Designing a nanobody against archaeal Rpo4

Target, DNA-directed RNA polymerase subunit Rpo4: MIGKRVLSQEPVTLAEVKELTEAREKEGELTYEQTLTMDYCNKFAKLDKKKAEELIAEVEGLEKLSRRHAISLSDLLPSNADEIKLLFSKEHFVLSDEEISKLLDIVGKYKG

Starting nanobody: EVQLVESGGGLVQAGGSLRLSCVASGITIGNNFLAWYRQPPGNERDWVATIHGGNTDYADSVKGRFTVSRDNAKNTLYLQMNSLEPEDTATYYCWDVNYGIWGQGTLVTVSS

Folding the sequences together gives this model.
Amino acid sequence: MIGKRVLSQEPVTLAEVKELTEAREKEGELTYEQTLTMDYCNKFAKLDKKKAEELIAEVEGLEKLSRRHAISLSDLLPSNADEIKLLFSKEHFVLSDEEISKLLDIVGKYKG
Amino acid sequence: EVQLVESGGGLVQAGGSLRLSCVASGITIGNNFLAWYRQPPGNERDWVATIHGGNTDYADSVKGRFTVSRDNAKNTLYLQMNSLEPEDTATYYCWDVNYGIWGQGTLVTVSS
Repeated sequence: MIGKRVLSQEPVTLAEVKELTEAREKEGELTYEQTLTMDYCNKFAKLDKKKAEELIAEVEGLEKLSRRHAISLSDLLPSNADEIKLLFSKEHFVLSDEEISKLLDIVGKYKG
Repeated sequence: EVQLVESGGGLVQAGGSLRLSCVASGITIGNNFLAWYRQPPGNERDWVATIHGGNTDYADSVKGRFTVSRDNAKNTLYLQMNSLEPEDTATYYCWDVNYGIWGQGTLVTVSS
């Protein structure tokens, strides 16, 4: 699997992409595309993998949300209700004000 | 087979418009971090635009002229390029950050 164009058969957080790319760098020289990947994730990944996984576990505790929703929250770390509403605006469900507040509380534990 | 395939590039006069497409197969783009990059001849590949959920962001050089969007039903990412300038001449690449996969690129040439 390592050395294929796809890092994983499932989507992963930016934090995991960063960690996988750093591990590959320790094994040898990165390709041009891998270098661009590392540069992007260094700039935009907001959490380390451990914290991203903790956030994902908390979000998956909510009935309406799945791993892909949790990944999006980990990568974005929304600051307010409007950002959460925009993030999920194309979903088949609508989050209540209470659910949004709970998500902001969860995400807020990881902003720092 | 997992791949991203760009199309829609070509030769266009300054002031003209093009719409690039990036069709994904073997993965579902969903709400992933999706980006357009471009590589001018003889230069580095530079970030152009990102879409994640309902959020978009653009390089200063293309703000107001380029629009990134996606159609999840067609599993396709788009870049609408208006008011093209010779400096926009580049190979344009799409990238799904969460899967770590790049497309092969499509050449855009803007003549004066």

The nanobody's CDR3 lies along the target's N-terminal loop, around V6 to V12, and reaches the helical residues L14, T37, Y40 and D75. CDR1 also meets this helical surface, while the framework covers target Y32, E33 and L36. Residues are numbered sequentially along each chain, without an antibody scheme.

All structures and changes in binding here are predictions, not measurements. Each candidate mutates the reference, the best nanobody so far, and is compared with it.

1. Problem: Binder N31, in CDR1, only grazes target S72, L87 and E91. What does N31S do? Solution: It is computed to be neutral, so the reference stays. Serine hydrogen-bonds to S72, but such a bond may merely replace one with water.

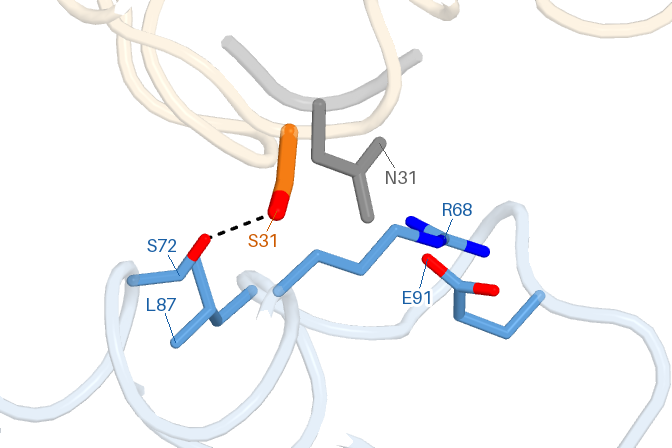
N31S beside target R68, S72, L87 and E91, with the old side chain gray, the new one orange and target residues blue. Here and below, any dashes link polar atoms that lie close in one sampled model; a bond that most other predictions lack is treated as absent in the text.

2. Problem: Binder G53, in CDR2, has marginal contact with target L87. How does G53Q fare? Solution: The candidate is less likely to bind, by the model, and is dropped. It has no reliable pose, so contacts cannot explain the result.

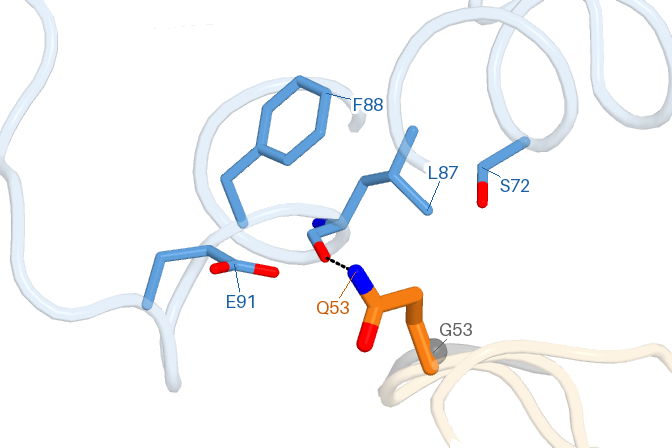
G53Q with target S72, L87, F88 and E91.

3. Problem: Binder G54, also in CDR2, brushes target L86. What follows from G54D? Solution: It is predicted to improve binding greatly and becomes the reference. Aspartate packs against L86, shares a backbone hydrogen bond with it, hydrogen-bonds to S89 and forms a salt bridge with K90. Binder N55 gains contacts with target E83 and L86, and binder N31 a backbone bond to S72. The acid probably anchors CDR2 by complementing the hydroxyl and positive charge of this target loop.

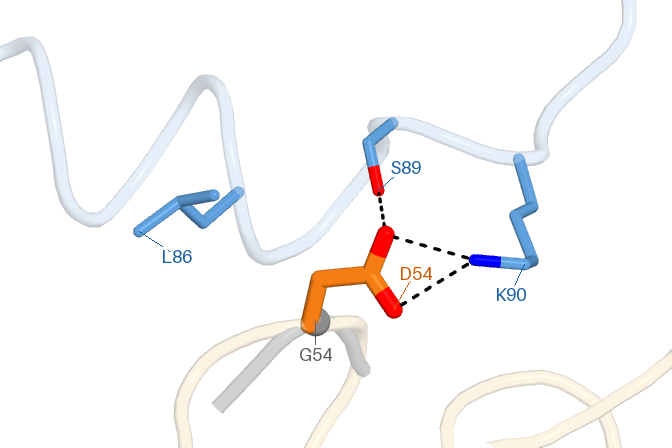
G54D with target L86, S89 and K90.

4. Problem: Binder Y99, in CDR3, bonds backbone to backbone with target L7 and rests on Q9, E10 and P11. What does Y99H change? Solution: Affinity is expected to stay about level, and tyrosine remains. Histidine lacks the L7 bond but bonds to the Q9 backbone and still covers E10 and P11, so a smaller ring apparently suffices.

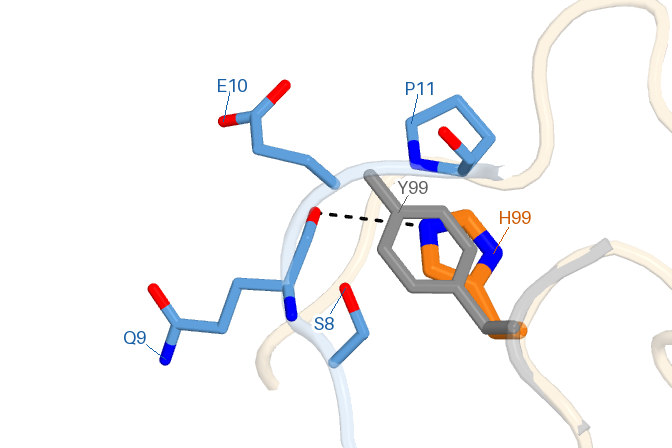
Y99H with target S8, Q9, E10 and P11.

5. Problem: Binder H52, in CDR2, sits against target S72, D75, L76 and L87. What is the effect of H52L? Solution: It is expected to enhance affinity and is carried forward. Leucine touches the same four residues, and binder N55 now reaches L76, though the N31–S72 bond and binder V97's contact with L14 disappear. An aliphatic side chain plausibly fits the two target leucines better than a polar ring.

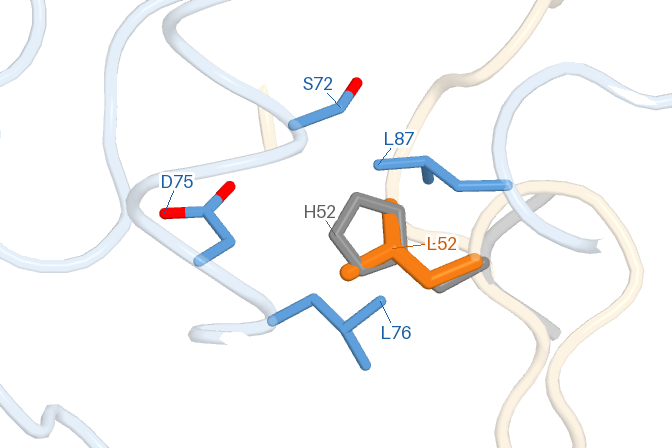
H52L with target S72, D75, L76 and L87.

6. Problem: Binder G100, in CDR3, skims target R5 and L7. How does G100S compare? Solution: The model finds it about as likely to bind, and glycine stays. Serine only brushes target V17 and seems small enough to be accommodated.

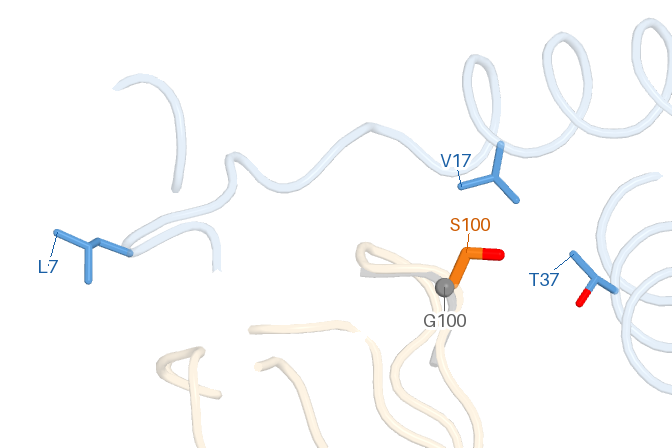
G100S with target L7, V17 and T37.

7. Problem: Binder Y99 now lies on target V6, E10 and P11, with its backbone bonded to L7. What happens with Y99S? Solution: The mutation is computed to be unfavorable and is set aside. Serine holds no steady contact, and binder V2 leaves target V6, although V97 gains Y40. Serine is probably too small to cover E10 and P11 as either ring does.

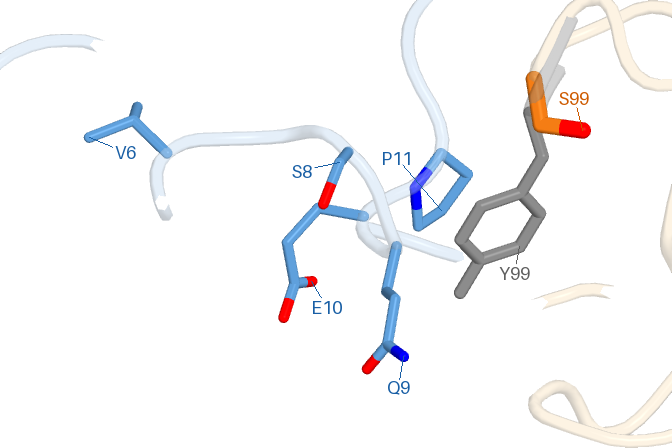
Y99S with target V6, S8, Q9, E10 and P11.

8. Problem: Binder F33, in CDR1, packs against target L14, Y40 and D75. What does F33M bring? Solution: It is computed to be favorable, giving a new reference. Methionine keeps all three partners, while binder W47 now packs against Y40 and binder T50 hydrogen-bonds to it. The flexible chain may let these neighbors settle around the target tyrosine.

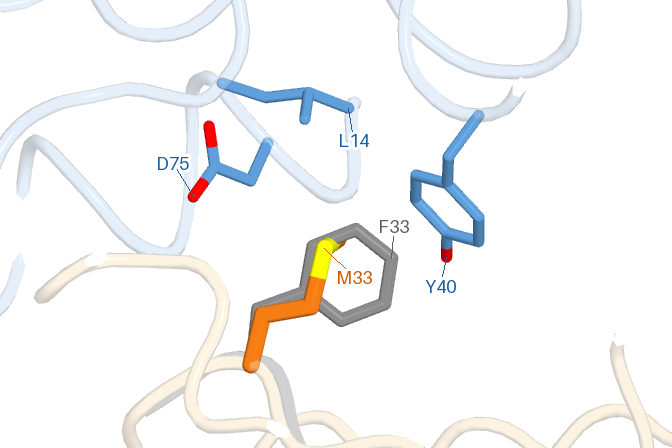
F33M with target L14, Y40 and D75.

9. Problem: Binder Y99 still contacts target V6, L7, E10 and P11. How does Y99I perform? Solution: Little change in binding is predicted, so the reference stands. Isoleucine covers E10 and P11 and makes backbone bonds with L7 and S8, while binder I101 loses target K4. Taken with histidine and serine, this suggests that sufficient bulk matters more than aromaticity.

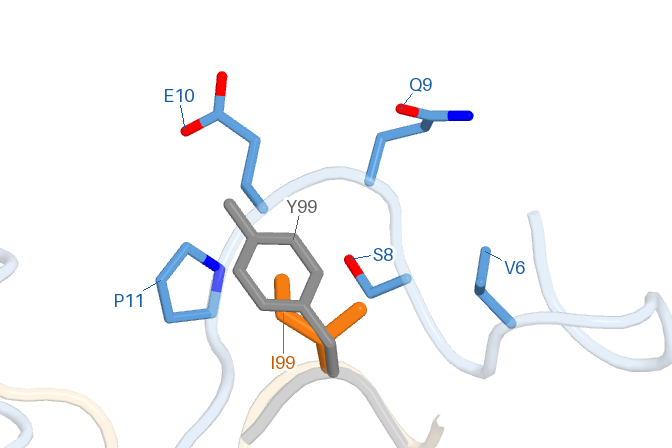
Y99I with target V6, S8, Q9, E10 and P11.

10. Problem: Binder G100 has only fleeting contact with target R5 and L7. What does G100W do? Solution: It is predicted to impair binding severely and is discarded. Tryptophan reaches target I2, L7, V17 and L20, but binder Y99 loses its backbone bond with L7, and I101 its contact with K4. Unlike serine, the large ring probably pries the target's N-terminal loop out of place.

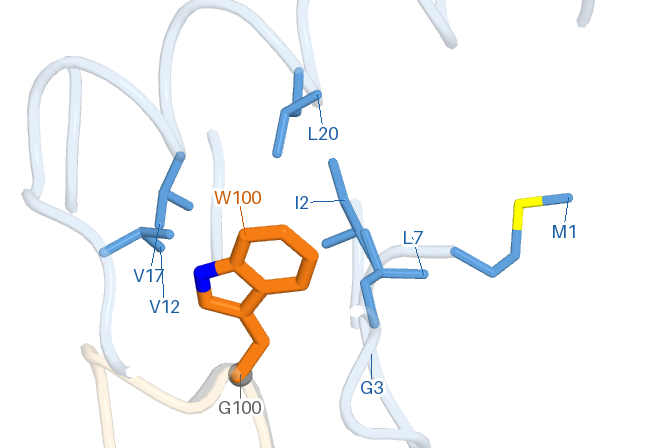
G100W with target M1, I2, G3, L7, V12, V17 and L20.

11. Problem: Binder L52 nestles among target S72, D75, L76 and L87. What comes of L52F? Solution: The candidate is far less likely to bind, by the model, so leucine stays. Phenylalanine has the same partners, but binder M33 loses D75 and N55 loses packing on L76 and E83, even as V97 gains L14 and Y40. Since leucine also outdoes histidine, shape seems to count here as well as hydrophobicity.

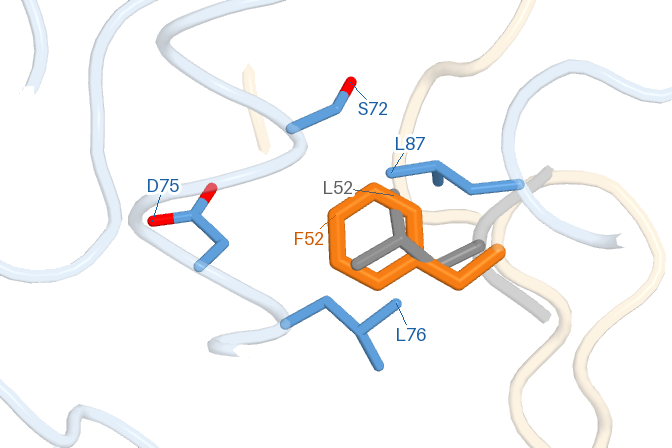
L52F with target S72, D75, L76 and L87.

12. Problem: Binder N32, in CDR1, lightly touches target P11. How does N32R fare? Solution: It is expected to reduce affinity and is not kept. Arginine and binder G26 both bond to target Q9, but binder N98 loses its backbone pairing with V12, R45 its salt bridge with E33, and V2 its contact with V6. The long side chain may win its bond by unsettling more useful ones.

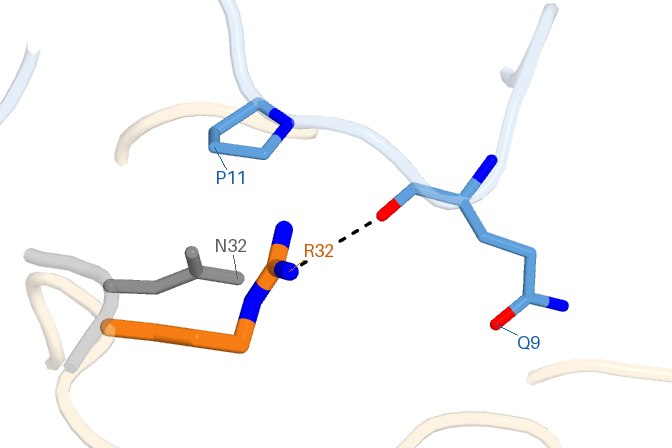
N32R with target Q9 and P11.

13. Problem: Binder N55, in CDR2, lies against target L76, E83 and L86 and bonds to the E83 backbone. What does N55I change? Solution: The computed effect is negligible, and asparagine remains. Isoleucine keeps the packing but cannot make that side-chain bond, and binder W47 loses Y40. A better hydrophobic match to the leucines perhaps offsets these losses.

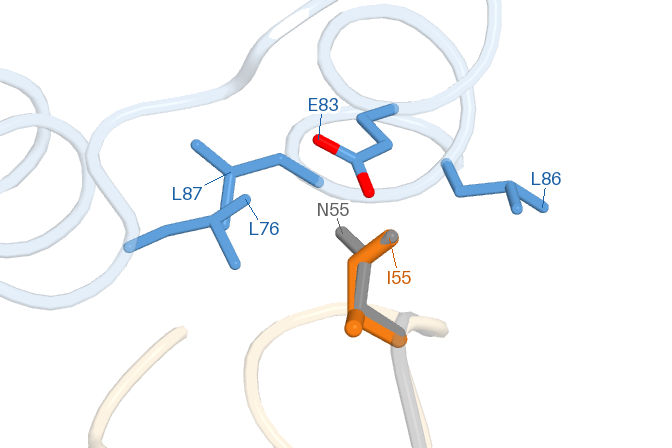
N55I with target L76, E83, L86 and L87.

14. Problem: Binder D54 engages target L86, S89 and K90. What is the effect of D54E? Solution: Predicted binding is about the same, so aspartate stays. Glutamate retains the L86 packing and backbone bond and leans on K90, without the salt bridge or the S89 bond. Those two interactions therefore seem less essential than the hold on L86.

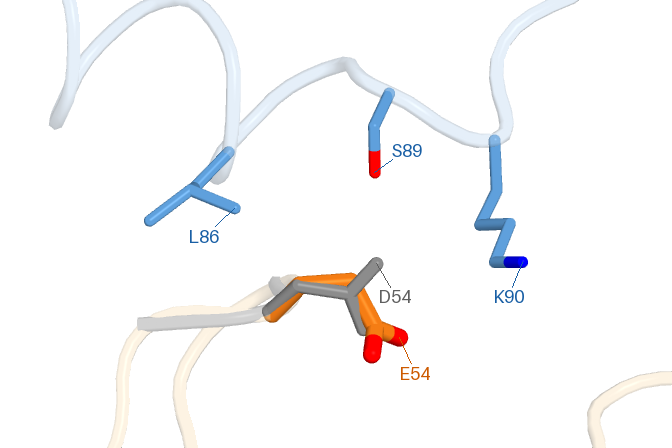
D54E with target L86, S89 and K90.

15. Problem: Binder G53 now grazes target L86 and L87. What happens with G53R? Solution: It is computed to be highly unfavorable, and glycine is retained. Arginine bonds to target S72, packs against L87 and F88 and forms a salt bridge with E91. However, binder D54 loses its backbone bond with L86, and N55 loses E83. As glutamine also fares poorly, this turn probably needs glycine's small size or backbone freedom.

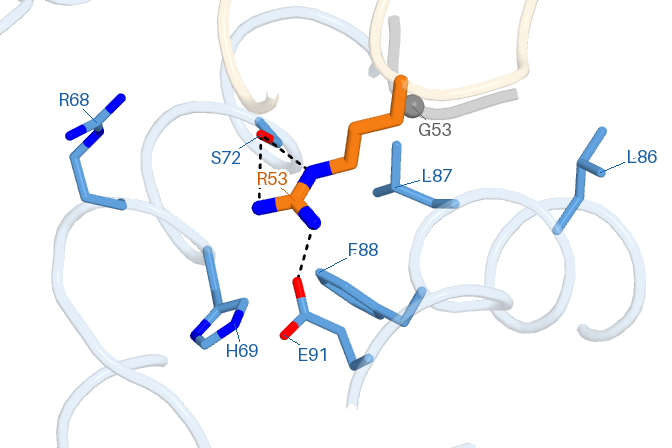
G53R with target R68, H69, S72, L86, L87, F88 and E91.

16. Problem: Binder N32 remains in faint contact with target P11. How does N32D compare? Solution: No clear shift in affinity is expected, and the reference holds. Aspartate forms a salt bridge with target R68, which also bonds to the backbone of binder T28. The cost of stripping water from the charges may cancel the gain.

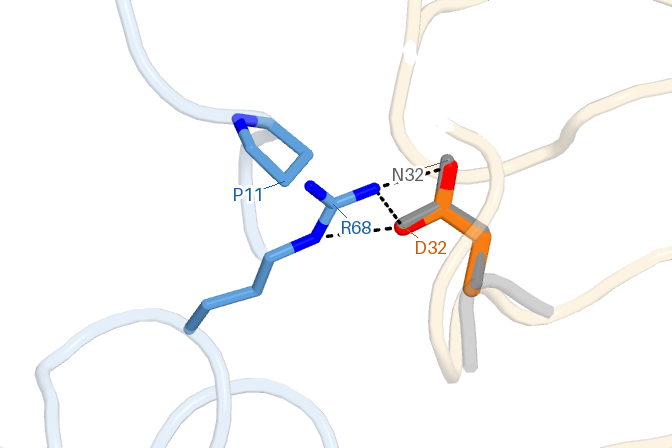
N32D with target P11 and R68.

17. Problem: Binder T50, in CDR2, hydrogen-bonds to target Y40. What follows from T50V? Solution: It is expected to reduce affinity sharply, so threonine stays. Valine only skims Y40 and F44, and the pose shifts. CDR1 gains contacts with target R68, L76 and L87, while binder V2, M33 and E44 lose V6, D75 and Y32, respectively. Valine resembles threonine in shape but lacks its hydroxyl, which probably helps position the nanobody.

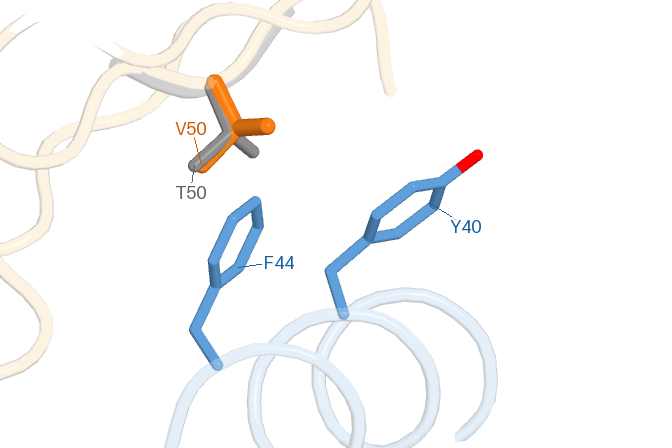
T50V with target Y40 and F44, the old binder laid onto the new pose.

18. Problem: Binder N31 sits loosely near target R68, S72, L87, F88 and E91. What does N31D do? Solution: By the model, it is about equally likely to bind, and the reference is unchanged. Its backbone bonds to R68, but its charge lies near the acidic E91, and binder R70 approaches the like-charged target K90. Attraction and repulsion may roughly balance.

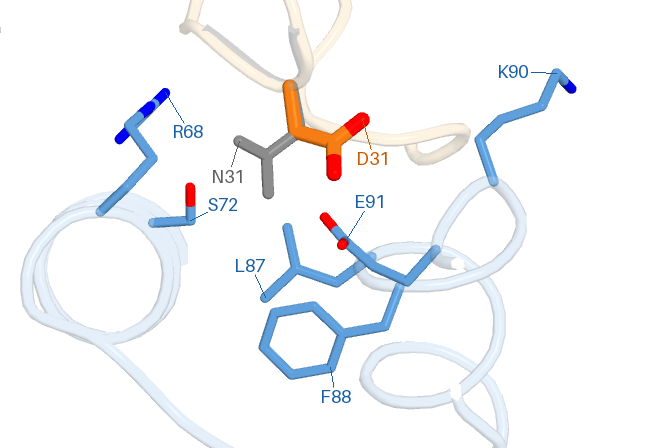
N31D with target R68, S72, L87, F88, K90 and E91.

The best design carries F33M+H52L+G54D. It has a confidently modelled interface and is predicted to bind far better than the starting nanobody.

Final sequence: EVQLVESGGGLVQAGGSLRLSCVASGITIGNNMLAWYRQPPGNERDWVATILGDNTDYADSVKGRFTVSRDNAKNTLYLQMNSLEPEDTATYYCWDVNYGIWGQGTLVTVSS

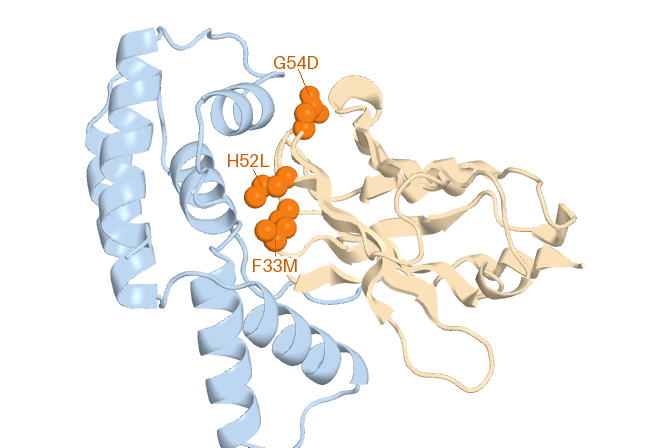
The final complex, with the target pale blue, the binder pale orange and side chains that differ from the start as orange spheres.

Against Rpo4, the predictions favor a closely fitted CDR2: leucine at binder position 52 against target L76 and L87, glycine at 53, and aspartate or glutamate at 54 holding target L86 near K90. Around target Y40, they favor flexible methionine at binder 33 and the hydroxyl of T50. In CDR3, position 99 needs enough bulk to cover target E10 and P11, while 100 should stay small. Binder N98's bonds to target V12 and D75 and the framework's contacts with Y32, E33 and L36 complete the modelled interface, though mutations do not test them directly.

Binder positions 31 and 55 tolerate the substitutions tried. The predictions argue against rings at 52, long side chains at 53, arginine at 32, valine at 50, serine at 99 and tryptophan at 100. They give particular reason to avoid mutations that add contacts at the expense of backbone bonds with target L7, V12 or L86.